The target was nucleic acid binding protein 2, from Sarcopterygii.

Target sequence: LLKMTTETFVKDIKPGLKNLNVIFIVLETEQRNISKTKDGHEVRTCKVADKTGSINISVWDDIGSLIQPGDIIRLTKGYASVFKGCLTLYTGRGGDLQKIGE

Starting binder sequence: NSEEEEERLREIIIEMLVDMREQDVELLRRRARKVKDRRKRRRLLRKIDRAERRLKRKLRRLRRNKGVSPSEVYSFFMDALFDMMDEIEEEMQ

Predicted complex (target, then binder):
Amino acid sequence: LLKMTTETFVKDIKPGLKNLNVIFIVLETEQRNISKTKDGHEVRTCKVADKTGSINISVWDDIGSLIQPGDIIRLTKGYASVFKGCLTLYTGRGGDLQKIGE
Amino acid sequence: NSEEEEERLREIIIEMLVDMREQDVELLRRRARKVKDRRKRRRLLRKIDRAERRLKRKLRRLRRNKGVSPSEVYSFFMDALFDMMDEIEEEMQ
Repeated sequence: LLKMTTETFVKDIKPGLKNLNVIFIVLETEQRNISKTKDGHEVRTCKVADKTGSINISVWDDIGSLIQPGDIIRLTKGYASVFKGCLTLYTGRGGDLQKIGE
Repeated sequence: NSEEEEERLREIIIEMLVDMREQDVELLRRRARKVKDRRKRRRLLRKIDRAERRLKRKLRRLRRNKGVSPSEVYSFFMDALFDMMDEIEEEMQ
């Protein structure tokens, strides 16, 4: 029960933090990615936000193709790092990204 | 062909993991350099250097093993990266 109430606010996320649980709304998914396959496989960086701020999250094809602006998504066991100078979230060990609303 | 597309995705993920490793290792070095005890600081920096070499070898092995899917490459490397971070951070306490 307590694990489900330990969400982290975007403003408190710092590089190196592990086991992050965050709920946010997707703001943008249209950043052009570094590489695409002919069939549209890609790694995307999405801009997401909660009431305290915005942050990038890196997603790749299986989950990322379903995410649209306005979706509510939950990151569990997330990991914060720096990608090309920007604080970026990833799924960590045992982590998951789920659409929970829109 | 789906095998060729999977291989391209695999390579993109590997490039992303290389960048992540470089940034995370540098973050740990910055933290280690702030440790005031000189003996502990040197020990931490040596551990970080050894761990970086292990992570590079791990990623090379994952890259060579075509039986490992893109999702598995990500998961196996994240496990190794987190093991390294846990070990180093535990010693920093």

All structures and effects on binding described here were computed, not measured.

## Variant 1: E5M and I13F

In the binder's first helix, Glu5 hydrogen-bonded to the target's Thr37 but lay near the like-charged Asp39, while Ile13 rested on target Trp60. E5M with I13F left the binder no more or less sticky in the prediction. Met5 lay against target Lys36, Phe13 covered Val43 and Trp60, and binder Glu15 gained a salt bridge to target Lys84. These gains may merely have offset the lost hydrogen bond, and the starting sequence remained the working design.

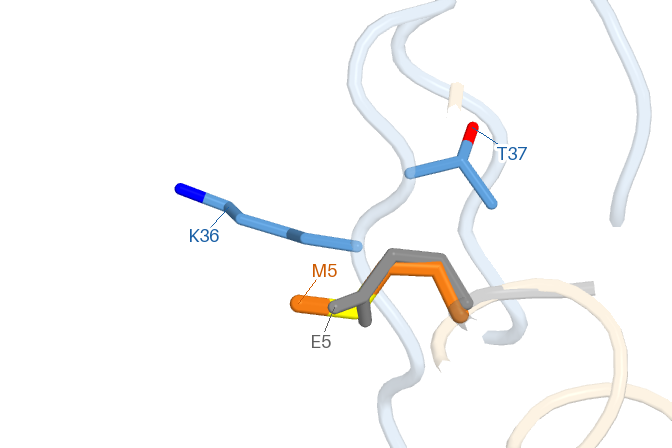
E5M near target Lys36 and Thr37, with the old binder laid onto the new pose, the old side chain gray, the new one orange and target residues blue. Dashes in these pictures mark polar contacts in a single prediction; the text counts only contacts that most of the models share.

## Variant 2: R8H and L9A

Binder Arg8 grazed the target's Thr37, and Leu9 leaned on its Trp60. The modelled R8H/L9A mutant looked like a wash and was not kept. His8 only brushed target His41, and Ala9 made no lasting contact. Binder Met16 now reached Trp60, perhaps making up for the missing leucine.

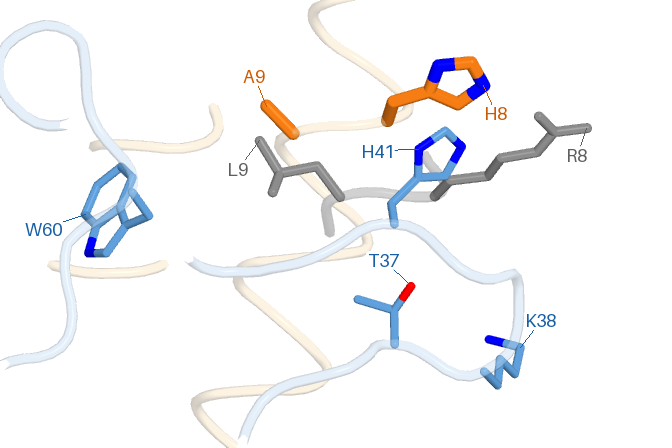
R8H and L9A with target Thr37, Lys38, His41 and Trp60.

## Variant 3: D83A and D86G

On the binder's third helix, Asp83 and Asp86 formed salt bridges with the target's Arg93 and Lys18, respectively. D83A with D86G greatly weakened predicted binding, and the variant could not be placed reliably on the target. Losing both charge pairs was the likely cause, although glycine may also have destabilized the helix.

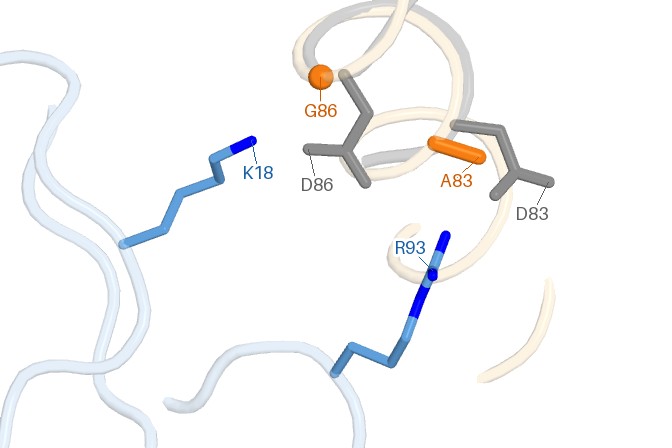
D83A and D86G near target Lys18 and Arg93, with the variant laid onto the earlier design's pose.

## Variant 4: P70A and S71R

Early in the third helix, binder Pro70 skimmed the target's Trp60 and Ser71 sat against it. Following P70A and S71R, predicted affinity increased, and this variant became the working design. Ala70 remained marginal, whereas Arg71 both lay on Trp60 and formed a salt bridge with target Asp62. Arginine plausibly suited an aromatic ring with an acid nearby, offering a long stem for one and a positive tip for the other, but neither swap was tested alone.

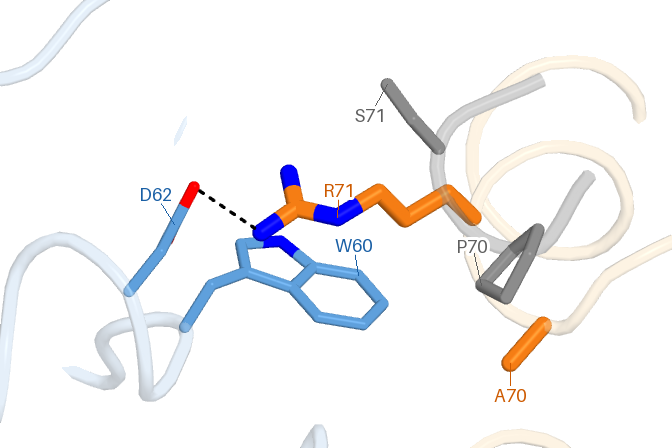
P70A and S71R with target Trp60 and Asp62.

## Variant 5: R8Y and D83H

Binder Arg8 had no stable partner in the working design, while Asp83 paired with the target's Arg93. R8Y and D83H made predicted binding much weaker. Tyr8 found target Ile34, but His83 held nothing, and binder Asp79 lost its backbone hydrogen bond with Arg93. The loosened hold on that arginine probably outweighed any gain from the tyrosine.

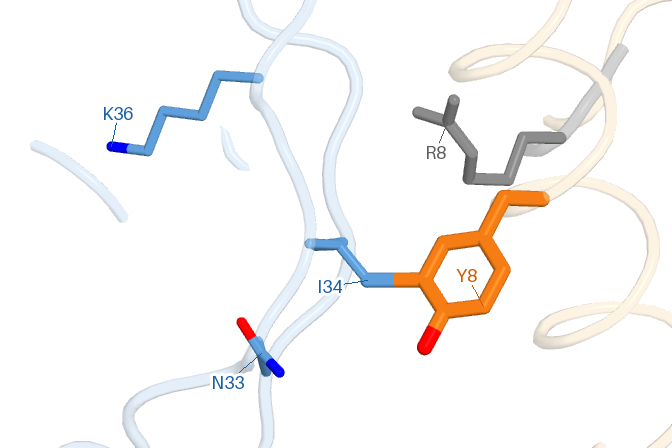
R8Y with target Asn33, Ile34 and Lys36.

## Variant 6: D19H

Asp19, in the binder's first helix, lay against the target's Phe83. D19H rendered the binder stickier in the model and joined P70A and S71R in the working design. His19 touched the same phenylalanine, so no new partner explained the gain. A largely neutral ring may simply have been a better neighbor for an aromatic side chain than a carboxylate, which is costly to shield from water.

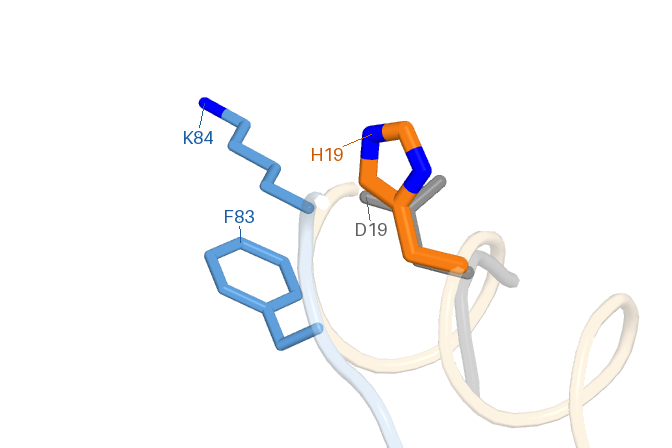
D19H with target Phe83 and Lys84.

## Variant 7: S2D and I12E

Binder Ser2 had no regular contact, and Ile12 just reached the target's Arg32. The S2D/I12E mutant looked like a step backward in the prediction. Both acids formed salt bridges, Asp2 with target Lys38 and Glu12 with Arg32, yet binder Leu9 slipped off target Val43. Exposed charge pairs often contribute little, and these may not have repaid the lost nonpolar packing.

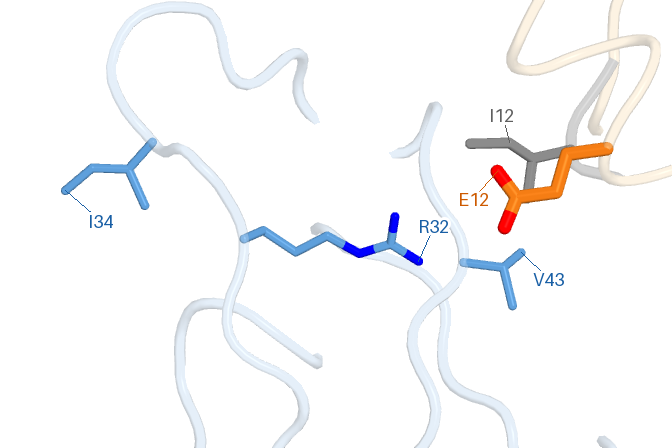
I12E with target Arg32, Ile34 and Val43.

## Variant 8: E5D and Y74F

Binder Glu5 rested on the target's Lys36 and Thr37. Tyr74, in the third helix, lay on target Trp60 and hydrogen-bonded to Thr91, including its backbone. E5D with Y74F sharply weakened predicted binding. Asp5 retained only Lys36, while Phe74 touched Trp60 and Tyr90 but lacked the hydroxyl for bonding to Thr91. Binder Asp24 also lost its hydrogen bond to target Ser81. The hydroxyl seemed the likelier cause, since position 5 had tolerated methionine, though the swaps were not separated.

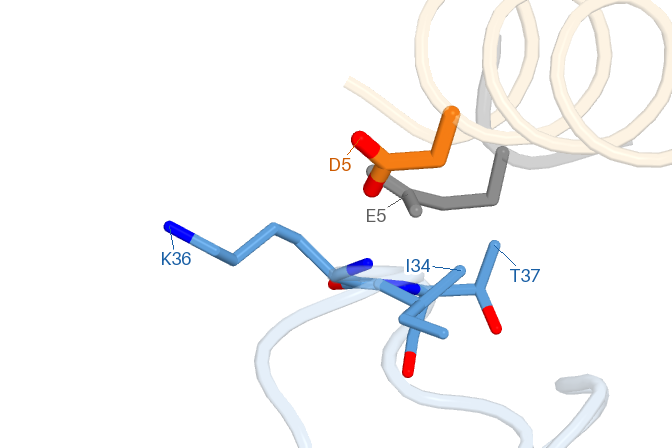
E5D with target Ile34, Lys36 and Thr37.

## Variant 9: E5A and N65K

Binder Glu5 contacted the target's Lys36 and Thr37, whereas Asn65, in a binder loop, had no settled partner. After E5A and N65K, computed affinity was maintained, and the working design stood. Ala5 still touched Thr37, and Lys65 stayed free of the target. Position 5 apparently needed neither a charge nor a long side chain.

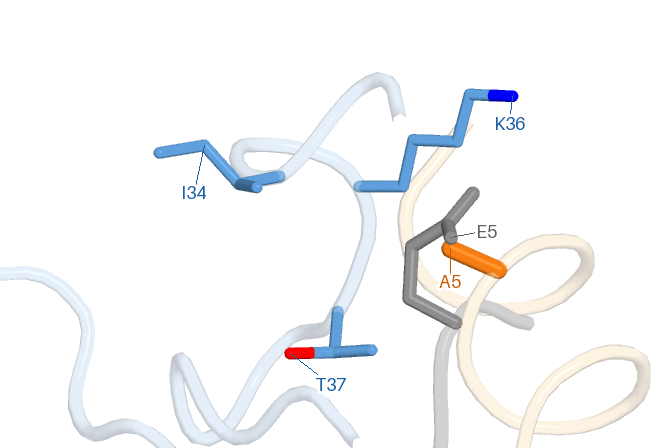
E5A with target Ile34, Lys36 and Thr37.

## Variant 10: D79Y

Asp79, on the binder's third helix, held the target's Arg93 through a salt bridge and a backbone hydrogen bond. D79Y made predicted binding weaker. Tyr79 of the binder lay against the arginine but kept neither polar interaction, suggesting that an aromatic surface could not replace a well-placed acid here.

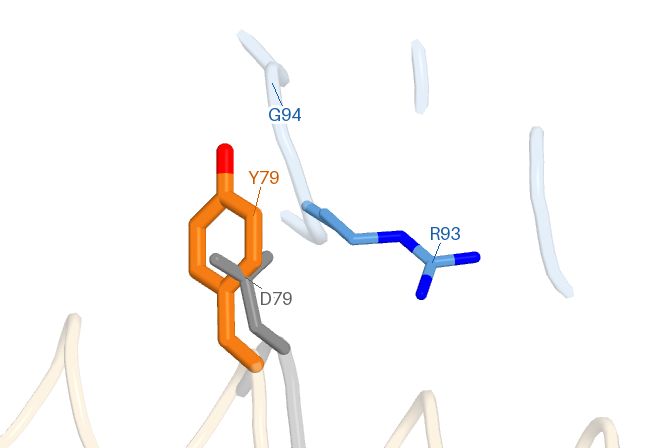
D79Y with target Arg93 and Gly94.

## Variant 11: A80S and F82M

Binder Ala80 made no consistent contact, while Phe82 nestled among the target's Lys18, Tyr79, Gly92 and Arg93. A80S with F82M rendered the binder less sticky in the model. Ser80 found no partner, Met82 missed Gly92, and binder Leu27 came away from target Pro15. The slimmer methionine probably filled the site less completely.

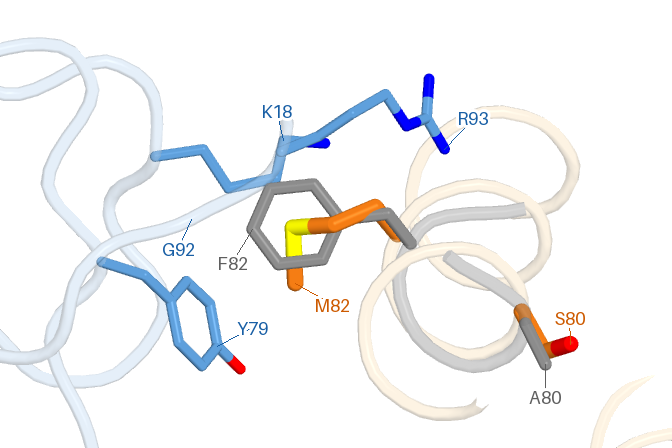
A80S and F82M with target Lys18, Tyr79, Gly92 and Arg93.

## Variant 12: F82M

F82M was next made alone, replacing the binder ring that lay among target Lys18, Tyr79, Gly92 and Arg93. This mutant also looked like a step backward in the prediction. Met82 again kept every partner except Gly92. The methionine was thus enough to incur a penalty without A80S, perhaps because its flexible, unbranched chain fitted poorly against the glycine.

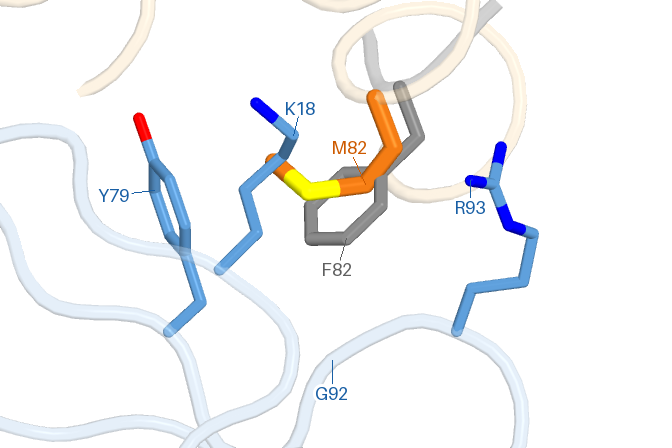
F82M with target Lys18, Tyr79, Gly92 and Arg93.

## Variant 13: A70V and F82T

Binder Ala70 lightly touched the target's Trp60, and Phe82 occupied the site between its Lys18 and Arg93. A70V with F82T severely weakened predicted binding, leaving no trustworthy arrangement of the complex. Threonine was probably too short and polar for that site. Both new residues also branch close to the backbone, which helices tolerate poorly, so Val70 may have contributed.

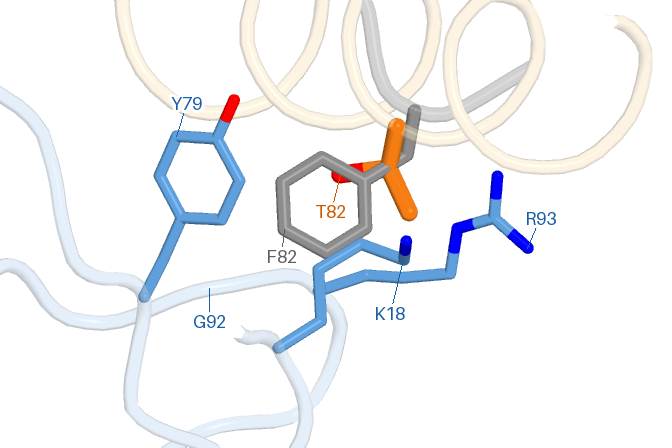
F82T with target Lys18, Tyr79, Gly92 and Arg93.

## Variant 14: S2N and E89T

Binder Ser2 did not engage the target, but Glu89, late in the third helix, formed a salt bridge with target Lys18. Following S2N and E89T, predicted affinity decreased relative to the working design. Neither new residue made a lasting contact, and binder Asp24 and Leu27 let go of target Ser81 and Pro15, respectively. The lost charge pair may have helped to seat this whole region.

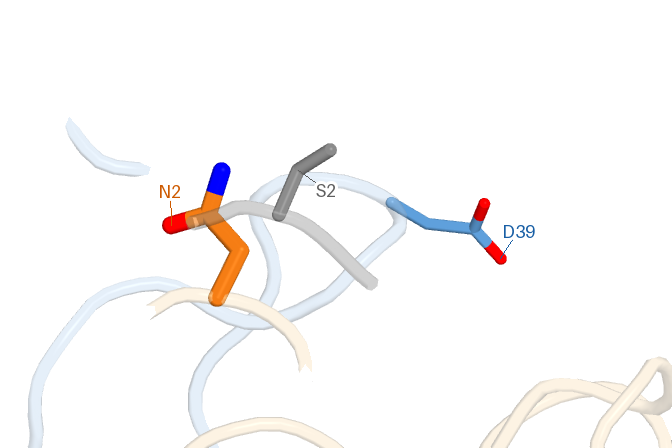
S2N with target Asp39.

## Variant 15: F82G and D83R

Binder Phe82 and Asp83 both met the target's Arg93, one by packing and the other by charge. F82G and D83R made predicted binding far weaker, and the model gave no dependable placement. Glycine would have emptied the nonpolar site, while the new arginine would have faced a like charge. Either could have accounted for the loss.

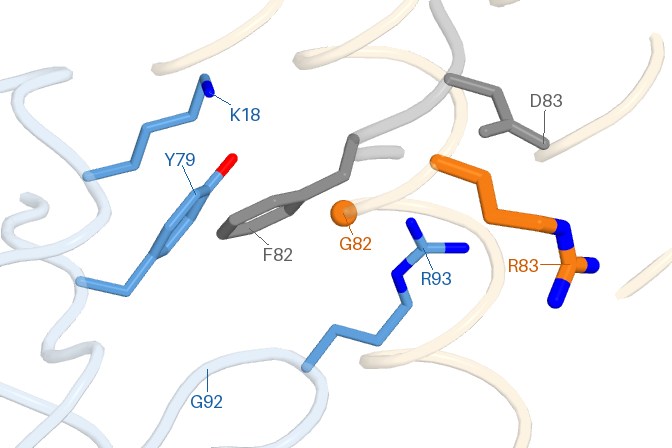
F82G and D83R with target Lys18, Tyr79, Gly92 and Arg93.

## Variant 16: M20L and D24F

In the binder's first helix, Met20 lay on the target's Tyr79 and Tyr90, and Asp24 hydrogen-bonded to its Tyr79 and Ser81. M20L with D24F rendered the binder much less sticky in the prediction, and its position on the target became uncertain. Phenylalanine could not have accepted those hydrogen bonds and may have crowded the strand, although a poor fit of the branched leucine was also possible.

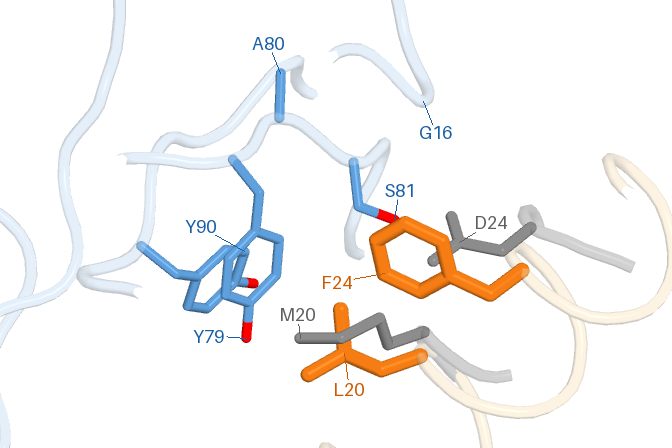
M20L and D24F with target Gly16, Tyr79, Ala80, Ser81 and Tyr90.

## Variant 17: F82L

F82L replaced the binder phenylalanine that contacted target Lys18, Tyr79, Gly92 and Arg93. The modelled mutant looked like a wash, and Phe82 was retained. Leu82 kept all these partners, including the Gly92 that methionine had missed, and added a backbone hydrogen bond with Arg93. The site therefore seemed to need well-shaped nonpolar bulk more than an aromatic ring.

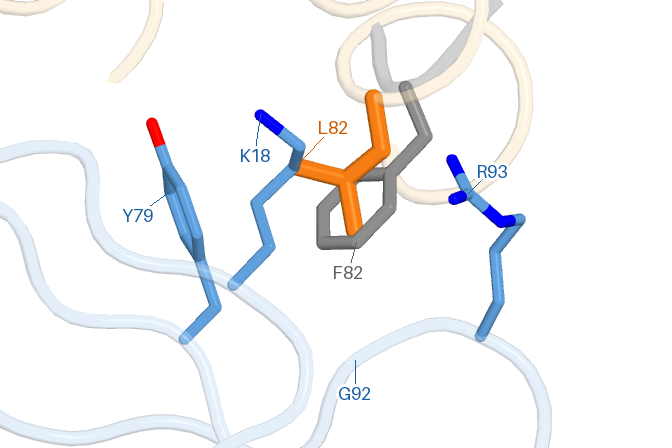
F82L with target Lys18, Tyr79, Gly92 and Arg93.

## Variant 18: R8K and E15D

Binder Arg8 and Glu15 made only glancing contact with the target's Lys36 and Lys84, respectively. R8K with E15D had no appreciable effect on predicted binding and was not adopted. Lys8 had no steady partner, and Asp15 brushed target Phe83 and Lys84. Swaps that preserved charge at the rim presumably had little to disturb.

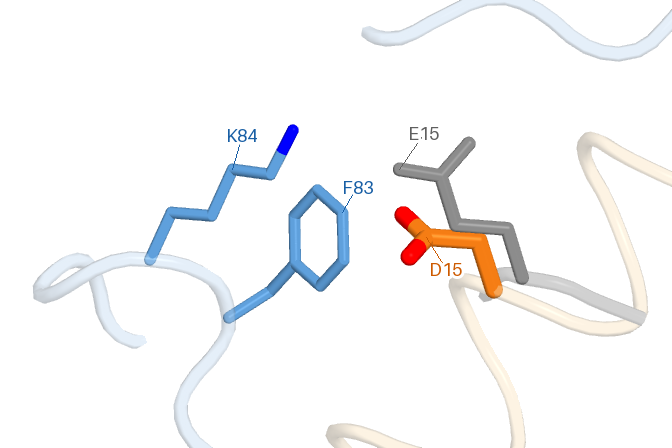
E15D with target Phe83 and Lys84.

## The resulting design

The best design carried D19H, P70A and S71R. It was predicted to bind far better than the starting sequence, with a confidently modelled interface.

Final binder sequence: NSEEEEERLREIIIEMLVHMREQDVELLRRRARKVKDRRKRRRLLRKIDRAERRLKRKLRRLRRNKGVSAREVYSFFMDALFDMMDEIEEEMQ

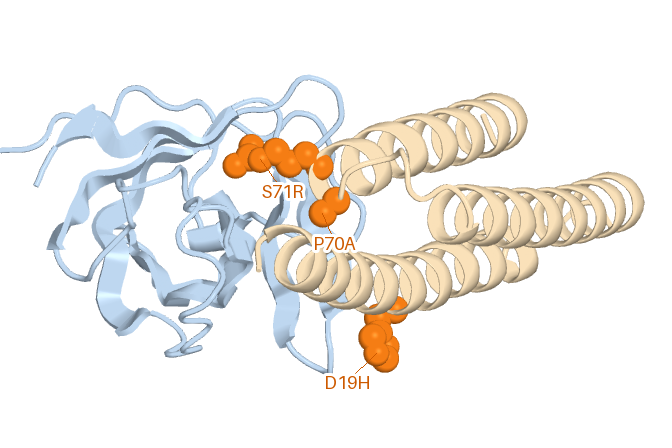
The whole final complex, with the target pale blue, the binder pale orange and side chains that differ from the start as orange spheres.

The predictions favored a third helix that presented a bulky nonpolar residue, phenylalanine or leucine, at position 82, surrounded by acids. Binder Asp79 and Asp83 paired with target Arg93, and Asp86 and Glu89 with target Lys18. Every variant that removed one of these acids fared worse, though only Asp79 was changed alone. Further along the target, the models favored binder Tyr74 for its hydrogen bonds to Thr91, and Arg71, introduced with Ala70, for spanning Trp60 and Asp62.

On the first helix, the predictions favored histidine over aspartate at position 19, against target Phe83. They also supported keeping binder Met20 on the target's tyrosines and Asp24 bonded to its Tyr79 and Ser81. Binder positions 5, 8, 9, 13, 15 and 65 each accepted some change without net gain. The changes to avoid were methionine or small residues at position 82, loss of the acids or the Tyr74 hydroxyl, and peripheral salt bridges gained at the expense of nonpolar packing.